Side-chain replacements in a nanobody directed at a cold-shock domain

A phenylalanine on a short helix is the landmark of this site on the target, a cold-shock domain (CSD) protein from Bacillota. Beside it lie strands bearing further aromatic side chains, bordered by loops rich in charged residues.

The target sequence is: MHNFLPIKEEVLMEHGTVKWFNAEKGYGFITREDGSDVFVHFSAIQGDGYKTLEEGQGVTFDVEQSDRGPQAVNVVKD

The starting binder, a nanobody of 123 residues, is: ELQLVESGGGLVQAGGSLTVSCAASGFTSRILFMGWSRQAPGKERELVAMITPGGATRYADTVEGRFTISRDNAKNTLYLQMNSLKPEDTAMYYCVALRLLNPDRPTDFKEYWGQGTQVTVSG

Backbone model:
């Protein structure tokens, strides 16, 4: 009955909105649900084809911490 | 503080090849990516190639298939191999790095530029 077990690692994926992305330079920022911004490289964008994002686009992603600060990874367009 | 010094530019005939290098020194931590930008006389700067710390690369359409960016992390040196050179590749080539200044403030970054190295392609 009480064996509901939320999987915290799956809950760690975030939703956010692309603040801006410079397709020529290949980087930009995503605004997180808490209002802070996180850096995103083109290499973090999942999917086929040209890896770019558009301002205002909803995305789902993980955040990795590193000595280079937080970075969005596994970015999927909503 | 982060210093970028390019070398290897010169005069080359159309169809030829050339490698330019960029030595990074000083504060080289927290580099978010590095790349090569070029500026021909009377034109705007154009980012032609970039590489991330994980080795992912991106090229401008004008050079894709002809230019290869690479990095030797042990030497803090960035390379651009330029093949099948054309007169329109004539430009000053600048090394560029994007560095995070404060890891607690993820939007606090700065672009660093070298002094450039001239590449001249004669036809």
């Amino acid at each position: 009955m009480h064996n509901f077990l939320p999987i915290k690692e799956e809950v760690l994926m975030e939703h956010g909105t692309v603040k801006w992305f410079n397709a020529e330079k290949g980087y930009g920022f995503i605004t997180r649900e808490d209002g802070s911004d996180v850096f995103v490289h083109f290499s973090a964008i999942q999917g086929d084809g040209y890896k770019t994002l558009e301002e205002g686009q909803g995305v789902t992603f993980d955040v990795e911490q590193s000595d280079r600060g937080p970075q969005a990874v596994n970015v999927v367009k909503d | 503080e982060l210093q970028l010094v390019e070398s290897g530019g010169g005069l080359v005939q159309a169809g030829g090849s050339l490698t330019v290098s960029c030595a990074a020194s000083g504060f080289t931590s927290r580099i978010l990516f590095m790349g090569w930008s070029r500026q021909a006389p009377g034109k705007e700067r154009e980012l032609v190639a970039m590489i991330t710390p994980g080795g992912a690369t991106r090229y401008a359409d004008t050079v894709e298939g002809r230019f290869t960016i690479s990095r030797d992390n042990a030497k803090n040196t960035l390379y651009l191999q330029m093949n099948s050179l054309k007169p329109e590749d004539t430009a000053m080539y600048y090394c560029v790095a994007l560095r995070l200044l404060n890891p607690d403030r993820p939007t606090d970054f700065k672009e660093y530029w070298g002094q450039g190295t001239q590449v001249t392609v004669s036809g």

All structures and outcomes here are computed predictions, and real binding may differ. Numbering is sequential along each chain and follows no antibody scheme. Every replacement is made in the binder, whose recognition loops are CDR1, CDR2 and CDR3. Each design is built on the running best, initially the starting binder, and compared with it.

1. The first design has T to S at position 107 in CDR3, where threonine rests against target F29 and D37. With serine in place, the binder is predicted to underperform the running best. Serine keeps the hydroxyl but lacks the methyl group, which may be needed against the F29 ring.

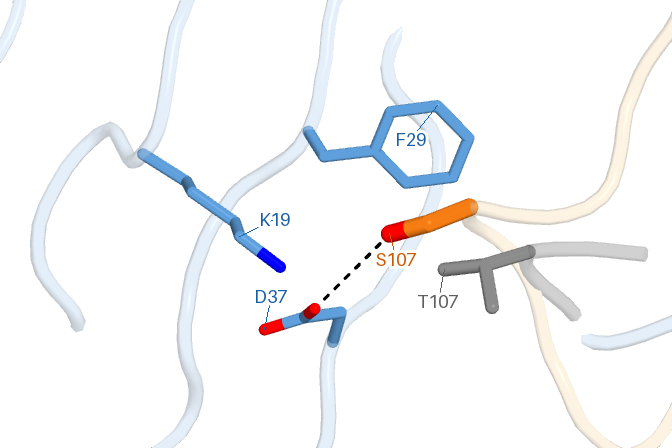
T to S at position 107, with the old side chain gray, the new one orange, and target K19, F29 and D37 blue. Only one of the repeated predictions is pictured each time, with dashes for its possible hydrogen bonds; some don't hold up in repeat predictions, and the text doesn't count them.

2. This design combines R to N at position 30, P to T at position 53 and R to W at position 58. In CDR1, R30 touches target D67 and R68. In CDR2, P53 meets target R68, while R58 lies against target F42 and hydrogen-bonds to the backbone of A23 and K51. If these replacements are made, the binder is expected to bind worse. No reliable arrangement of the complex emerges, and the loss cannot be assigned to any one change.

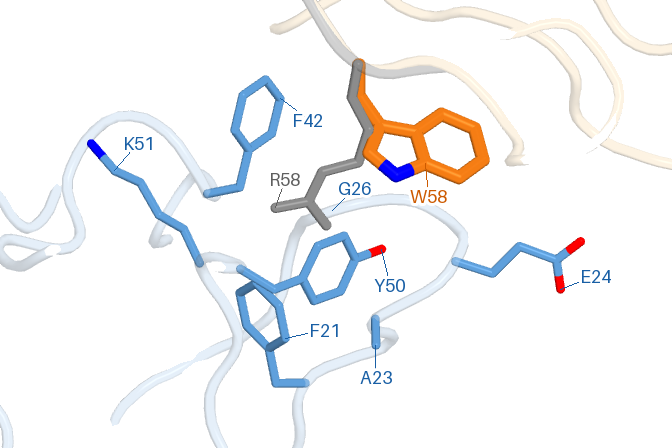
R to W at position 58, overlaid on the earlier pose near target A23, F42 and K51.

3. Next come R to D at position 30, T to I at position 57 and R to L at position 58. Alongside the same two arginines, this alters a CDR2 threonine that only grazes target F42. Modelled engagement of the target wanes. Aspartate might be repelled by target D67, and leucine cannot supply the hydrogen bonds of R58, but these effects are not separated.

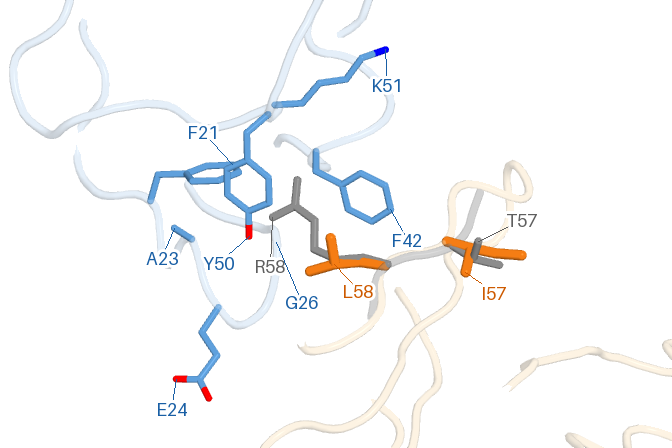
R to L at position 58 and T to I at position 57, overlaid on the earlier pose near target A23, F42 and K51.

4. The replacement F to Y at position 109 adds a hydroxyl to a CDR3 ring that contacts target F29. The thing to know is that it weakens the predicted interaction. A longer, more polar side chain may be hard to accommodate beside that nonpolar ring.

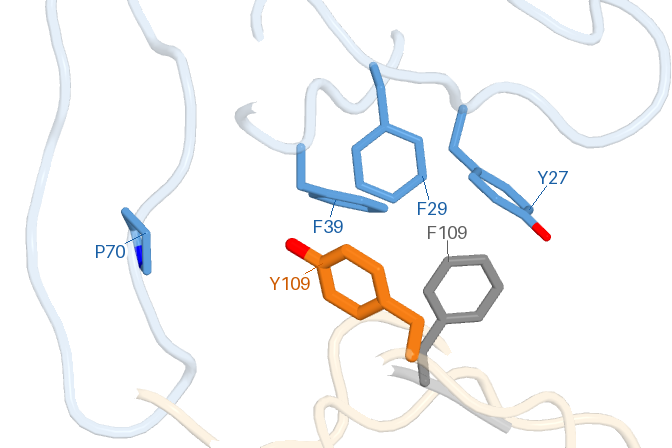
F to Y at position 109, with target Y27, F29 and F39.

5. In CDR3, L to Y at position 98 changes a residue seated against target Y27 and F39. Computed affinity decreases relative to the running best. The tyrosine cannot be placed with confidence, but a rigid ring plausibly crowds a space that leucine fits.

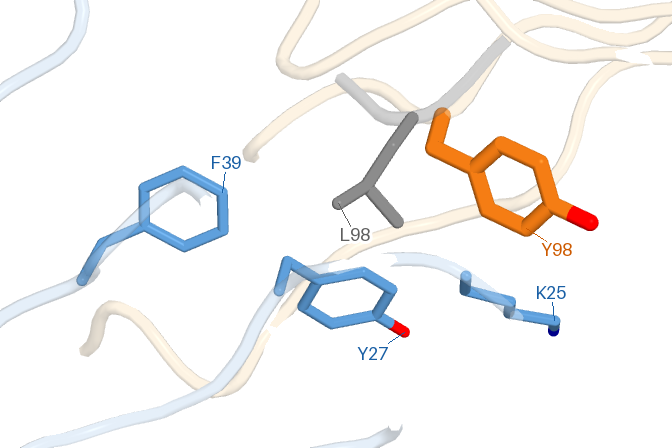
L to Y at position 98, with target K25, Y27 and F39.

6. This design joins R to Q at position 30, L to I at position 32 and T to D at position 57. R30 borders target D67 and R68, and T57 skims target F42, while L32 in CDR1 touches target F39 and makes a backbone hydrogen bond to H41. Together the replacements make predicted binding weaker. Isoleucine branches close to the backbone and could disturb that bond, although either other change could be responsible.

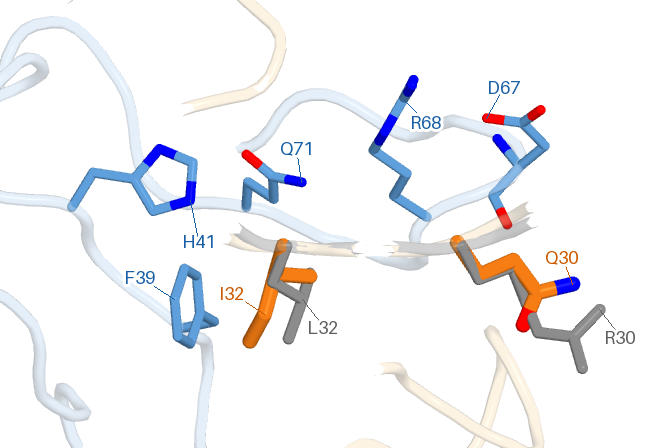
L to I at position 32 and R to Q at position 30, overlaid on the earlier pose near target F39, H41, D67 and R68.

7. Made alone, R to L at position 30 removes the charged side chain next to target D67 and R68. With leucine in place, the modelled binder underperforms the running best. A purely hydrophobic residue probably suits this charged loop less well than arginine does.

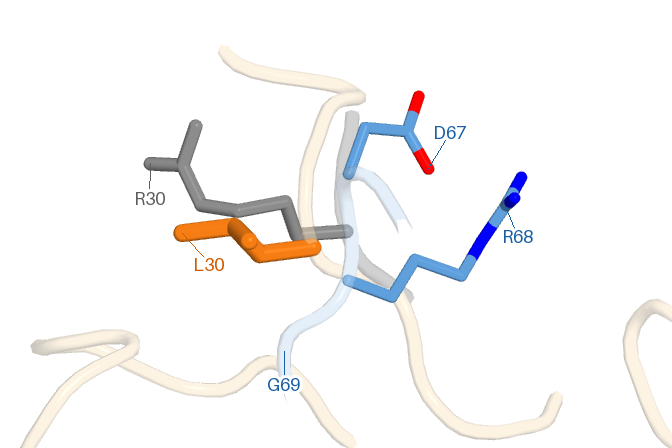
R to L at position 30, with target D67, R68 and G69.

8. The replacement R to M at position 58 alters the arginine that links the target backbone at A23 and K51 while leaning on F42. If it is made, the binder is expected to bind worse. Methionine is long and flexible but has no side-chain hydrogen-bond donor, which suggests that reach is not enough.

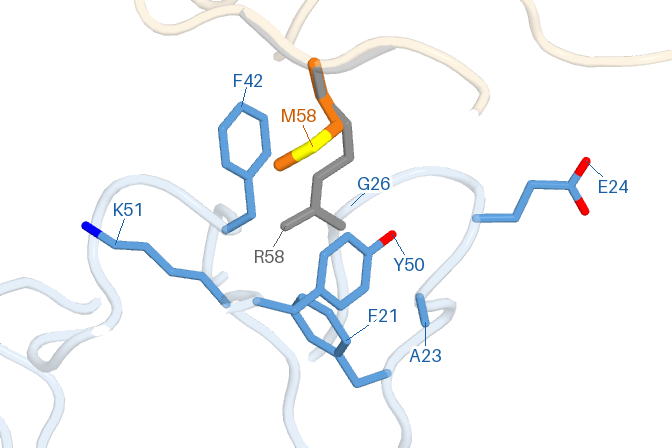
R to M at position 58, overlaid on the earlier pose near target A23, F42 and K51.

9. Here R to L at position 58 is made by itself, exchanging the same arginine beside target F42 for a branched hydrocarbon. Predicted engagement wanes. This replacement is therefore unfavorable even without its companions from design 3, probably because nonpolar contact cannot repay the lost hydrogen bonds.

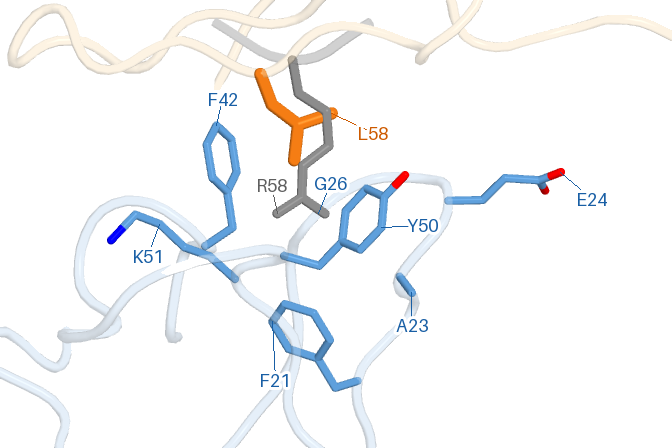
R to L at position 58, with target A23, F42, Y50 and K51.

10. With R to K at position 58, the residue that reaches target A23 and K51 keeps its positive charge. The main point is that the computed interaction weakens. Charge alone seems insufficient, as lysine ends in a compact amine, whereas the broad guanidinium group of arginine can span separate backbone oxygens.

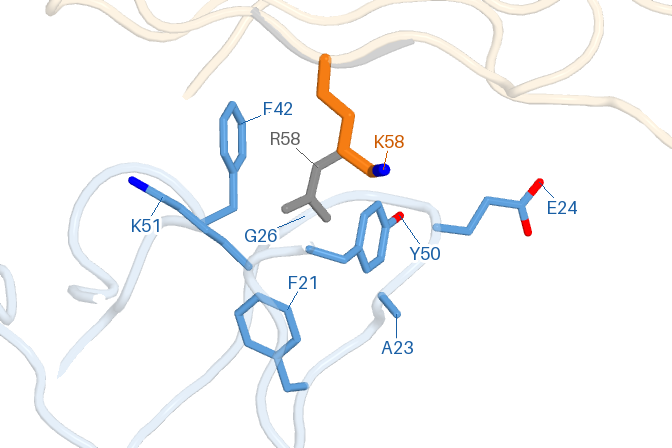
R to K at position 58, overlaid on the earlier pose near target A23, F42 and K51.

11. In CDR2, T to L at position 52 enlarges a residue tucked against target H41 and F42. Predicted affinity falls below that of the running best. Leucine may be too bulky for so close an approach to the helix.

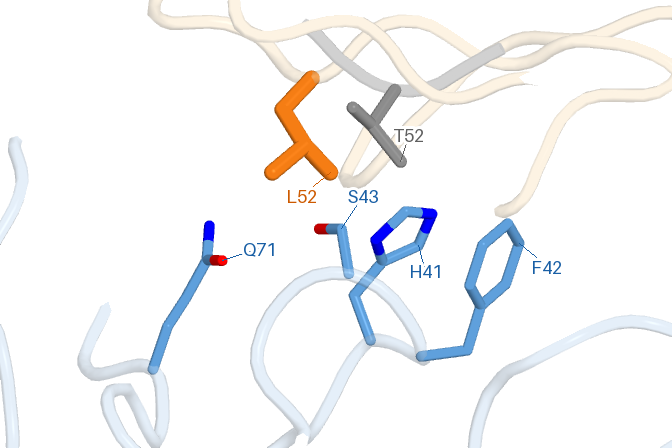
T to L at position 52, with target H41, F42 and S43.

12. The replacement T to A at position 52 instead shortens the side chain facing target H41 and F42. It makes modelled binding weaker. Since a larger and a smaller residue both lose ground, the position appears to suit the size of threonine, its hydroxyl, or both.

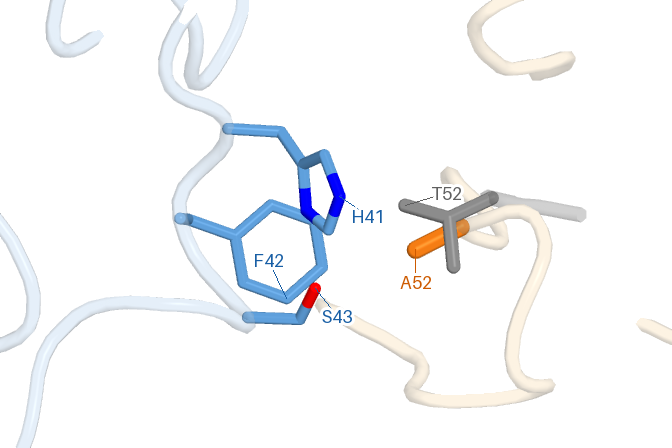
T to A at position 52, with target H41, F42 and S43.

13. An aromatic ring enters with R to Y at position 58, where arginine contacts target A23, F42 and K51. With tyrosine in place, the binder is predicted to underperform the running best. As with the other substitutes here, the bound geometry is uncertain, but a ring and hydroxyl seem unable to reproduce the bridge that arginine forms.

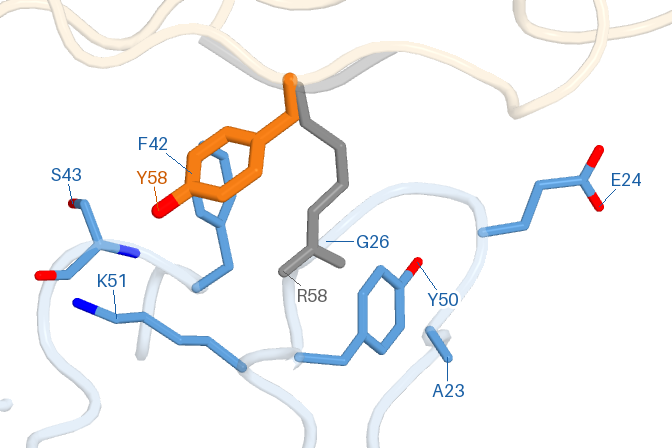
R to Y at position 58, overlaid on the earlier pose near target F42, Y50 and K51.

14. In CDR3, P to S at position 106 changes a proline lying against target P70. If this replacement is made, the binder is expected to bind worse. In this sequence, losing the contact and rigidity of proline may cost more than serine returns. The starting binder remains the running best.

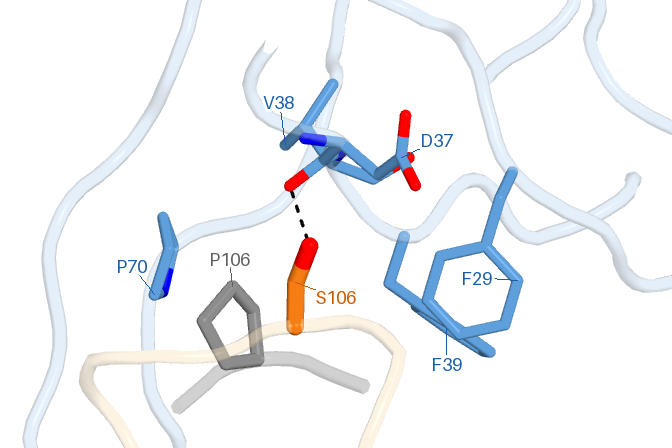
P to S at position 106, with target D37, F39 and P70.

15. This design combines F to L at position 33, L to R at position 100 and P to S at position 106. Beforehand, F33 in CDR1 touches target Y27, while L100 and P106 in CDR3 touch target R68 and P70 respectively. Predicted engagement intensifies greatly, and all three replacements pass into the new running best. L33 meets target Y27 and H41. R100 hydrogen-bonds to the target backbone at R68 and P70 and lies along G69, and S106 bonds to the backbone of target D37. Elsewhere, framework residue L47 gains contact and a backbone hydrogen bond with target E24, while binder R30 loses touch with D67. The new bonds plausibly anchor CDR3, though this design cannot apportion the credit. Because serine alone is unfavorable, its cost is apparently offset or removed by its companions.

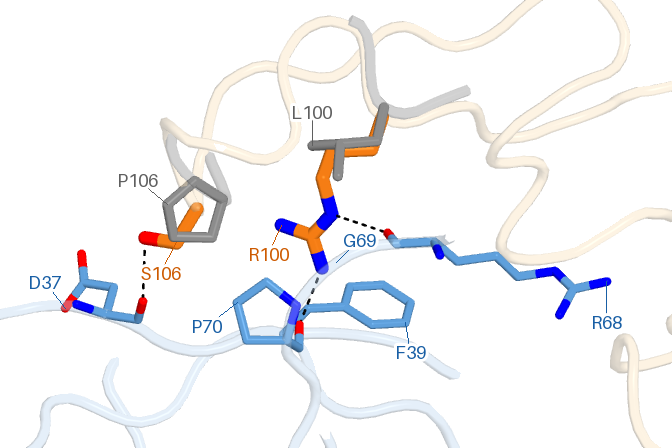
L to R at position 100 and P to S at position 106, with target D37, R68, G69 and P70.

16. The next design carries I to V at position 31, R to G at position 58 and R to I at position 100. I31 in CDR1 has a backbone hydrogen bond to target R68. R58 bridges target A23 and K51 beside F42 and Y50, and R100 holds the target loop from R68 to P70. What matters is that the combination sharply weakens the predicted interaction, leaving no dependable picture of the complex. Removing both arginines is the likely cause, and the effect of valine is unknown.

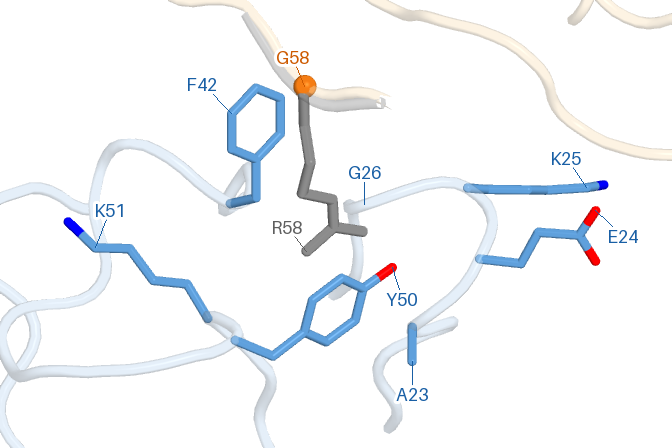
R to G at position 58, overlaid on the earlier pose near target A23, F42, Y50 and K51.

17. By itself, R to L at position 100 restores the starting residue where arginine bonds to the backbone of target R68 and P70. Computed affinity decreases steeply relative to the running best. Leucine only brushes target R68 and G69, and binder L47 loses its contact and hydrogen bond with target E24. This isolates R100 as important to design 15, probably through bonds that a hydrocarbon side chain cannot make.

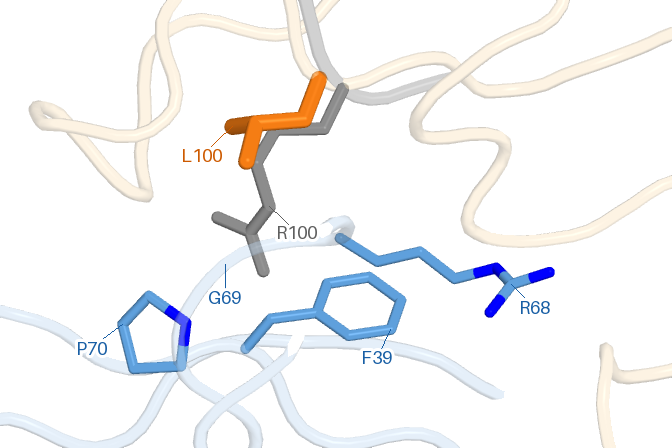
R to L at position 100, with target R68, G69 and P70.

18. In CDR3, E to G at position 111 removes a side chain that forms a salt bridge with target K25 and a hydrogen bond with Y27. It makes predicted binding far weaker, and the binder finds no convincing placement. Loss of those polar links is the simplest explanation, although glycine may also loosen the loop.

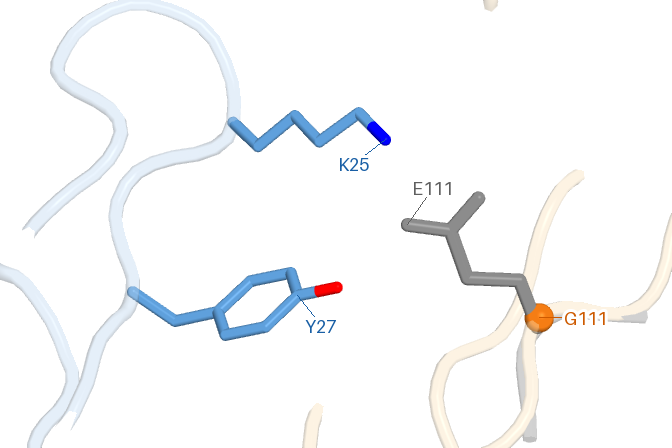
E to G at position 111, overlaid on the earlier pose near target K25 and Y27.

19. The replacement F to V at position 109 puts a small branched residue where phenylalanine meets target F29. With valine in place, the binder is predicted to outperform the running best, and the change is kept. Valine still contacts F29, and binder S106 gains a hydrogen bond to the backbone of target F39. Less bulk may let CDR3 settle closer, a reading consistent with the loss on introducing tyrosine.

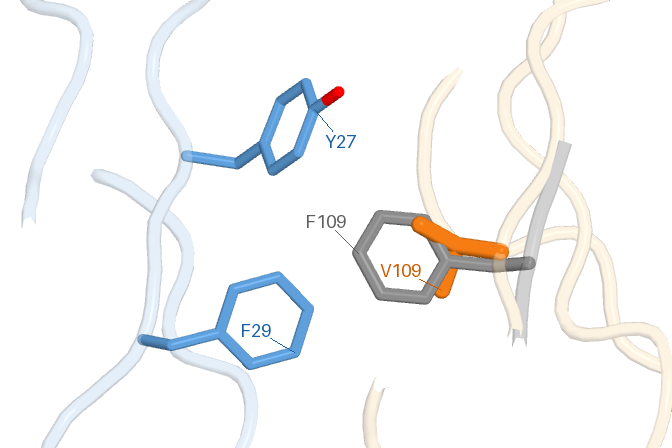
F to V at position 109, with target Y27 and F29.

Design 19 is the best of the series, and its sequence is: ELQLVESGGGLVQAGGSLTVSCAASGFTSRILLMGWSRQAPGKERELVAMITPGGATRYADTVEGRFTISRDNAKNTLYLQMNSLKPEDTAMYYCVALRRLNPDRSTDVKEYWGQGTQVTVSG

It carries F to L at position 33, L to R at position 100, P to S at position 106 and F to V at position 109. Its predicted binding is far better than that of the starting binder, although confidence in the modelled interface is only moderate.

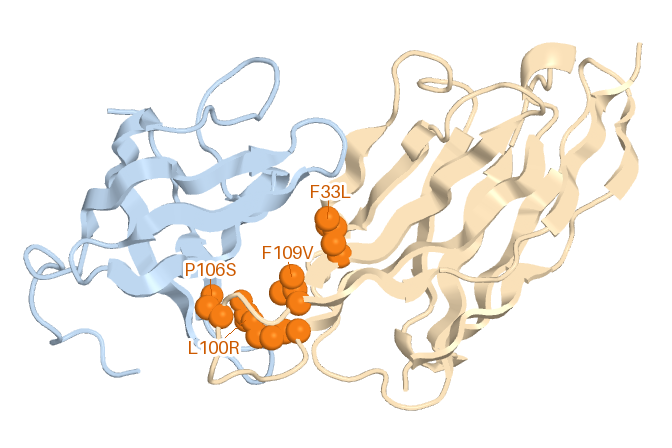
The final complex, with the target pale blue, the binder pale orange, and side chains that differ from the start as orange spheres.

Against this target, the predictions favor a binder that covers the aromatic surface and secures its edges with polar side chains. Arginine is preferred at position 58, bridging the target backbone at A23 and K51, and at position 100, bonding to the backbone at R68 and P70. Glutamate at position 111 pairs with target K25 and Y27. Serine at position 106 adds bonds to the backbone of target D37 and F39, but features in an improved design only alongside L33 and R100.

Over the aromatic residues, the predictions favor side chains of modest size: threonine at 52 against target H41 and F42, leucine at 98 against Y27 and F39, and threonine at 107 and valine at 109 against F29. Binder L32 and L33 also cover this surface, though neither is varied alone. The changes to avoid are tyrosine at 98 or 109, leucine or alanine at 52, serine at 107, leucine at 30, and the loss of the hydrogen-bonding side chains at 58, 100 and 111. At position 58, even lysine is predicted to be an inadequate substitute.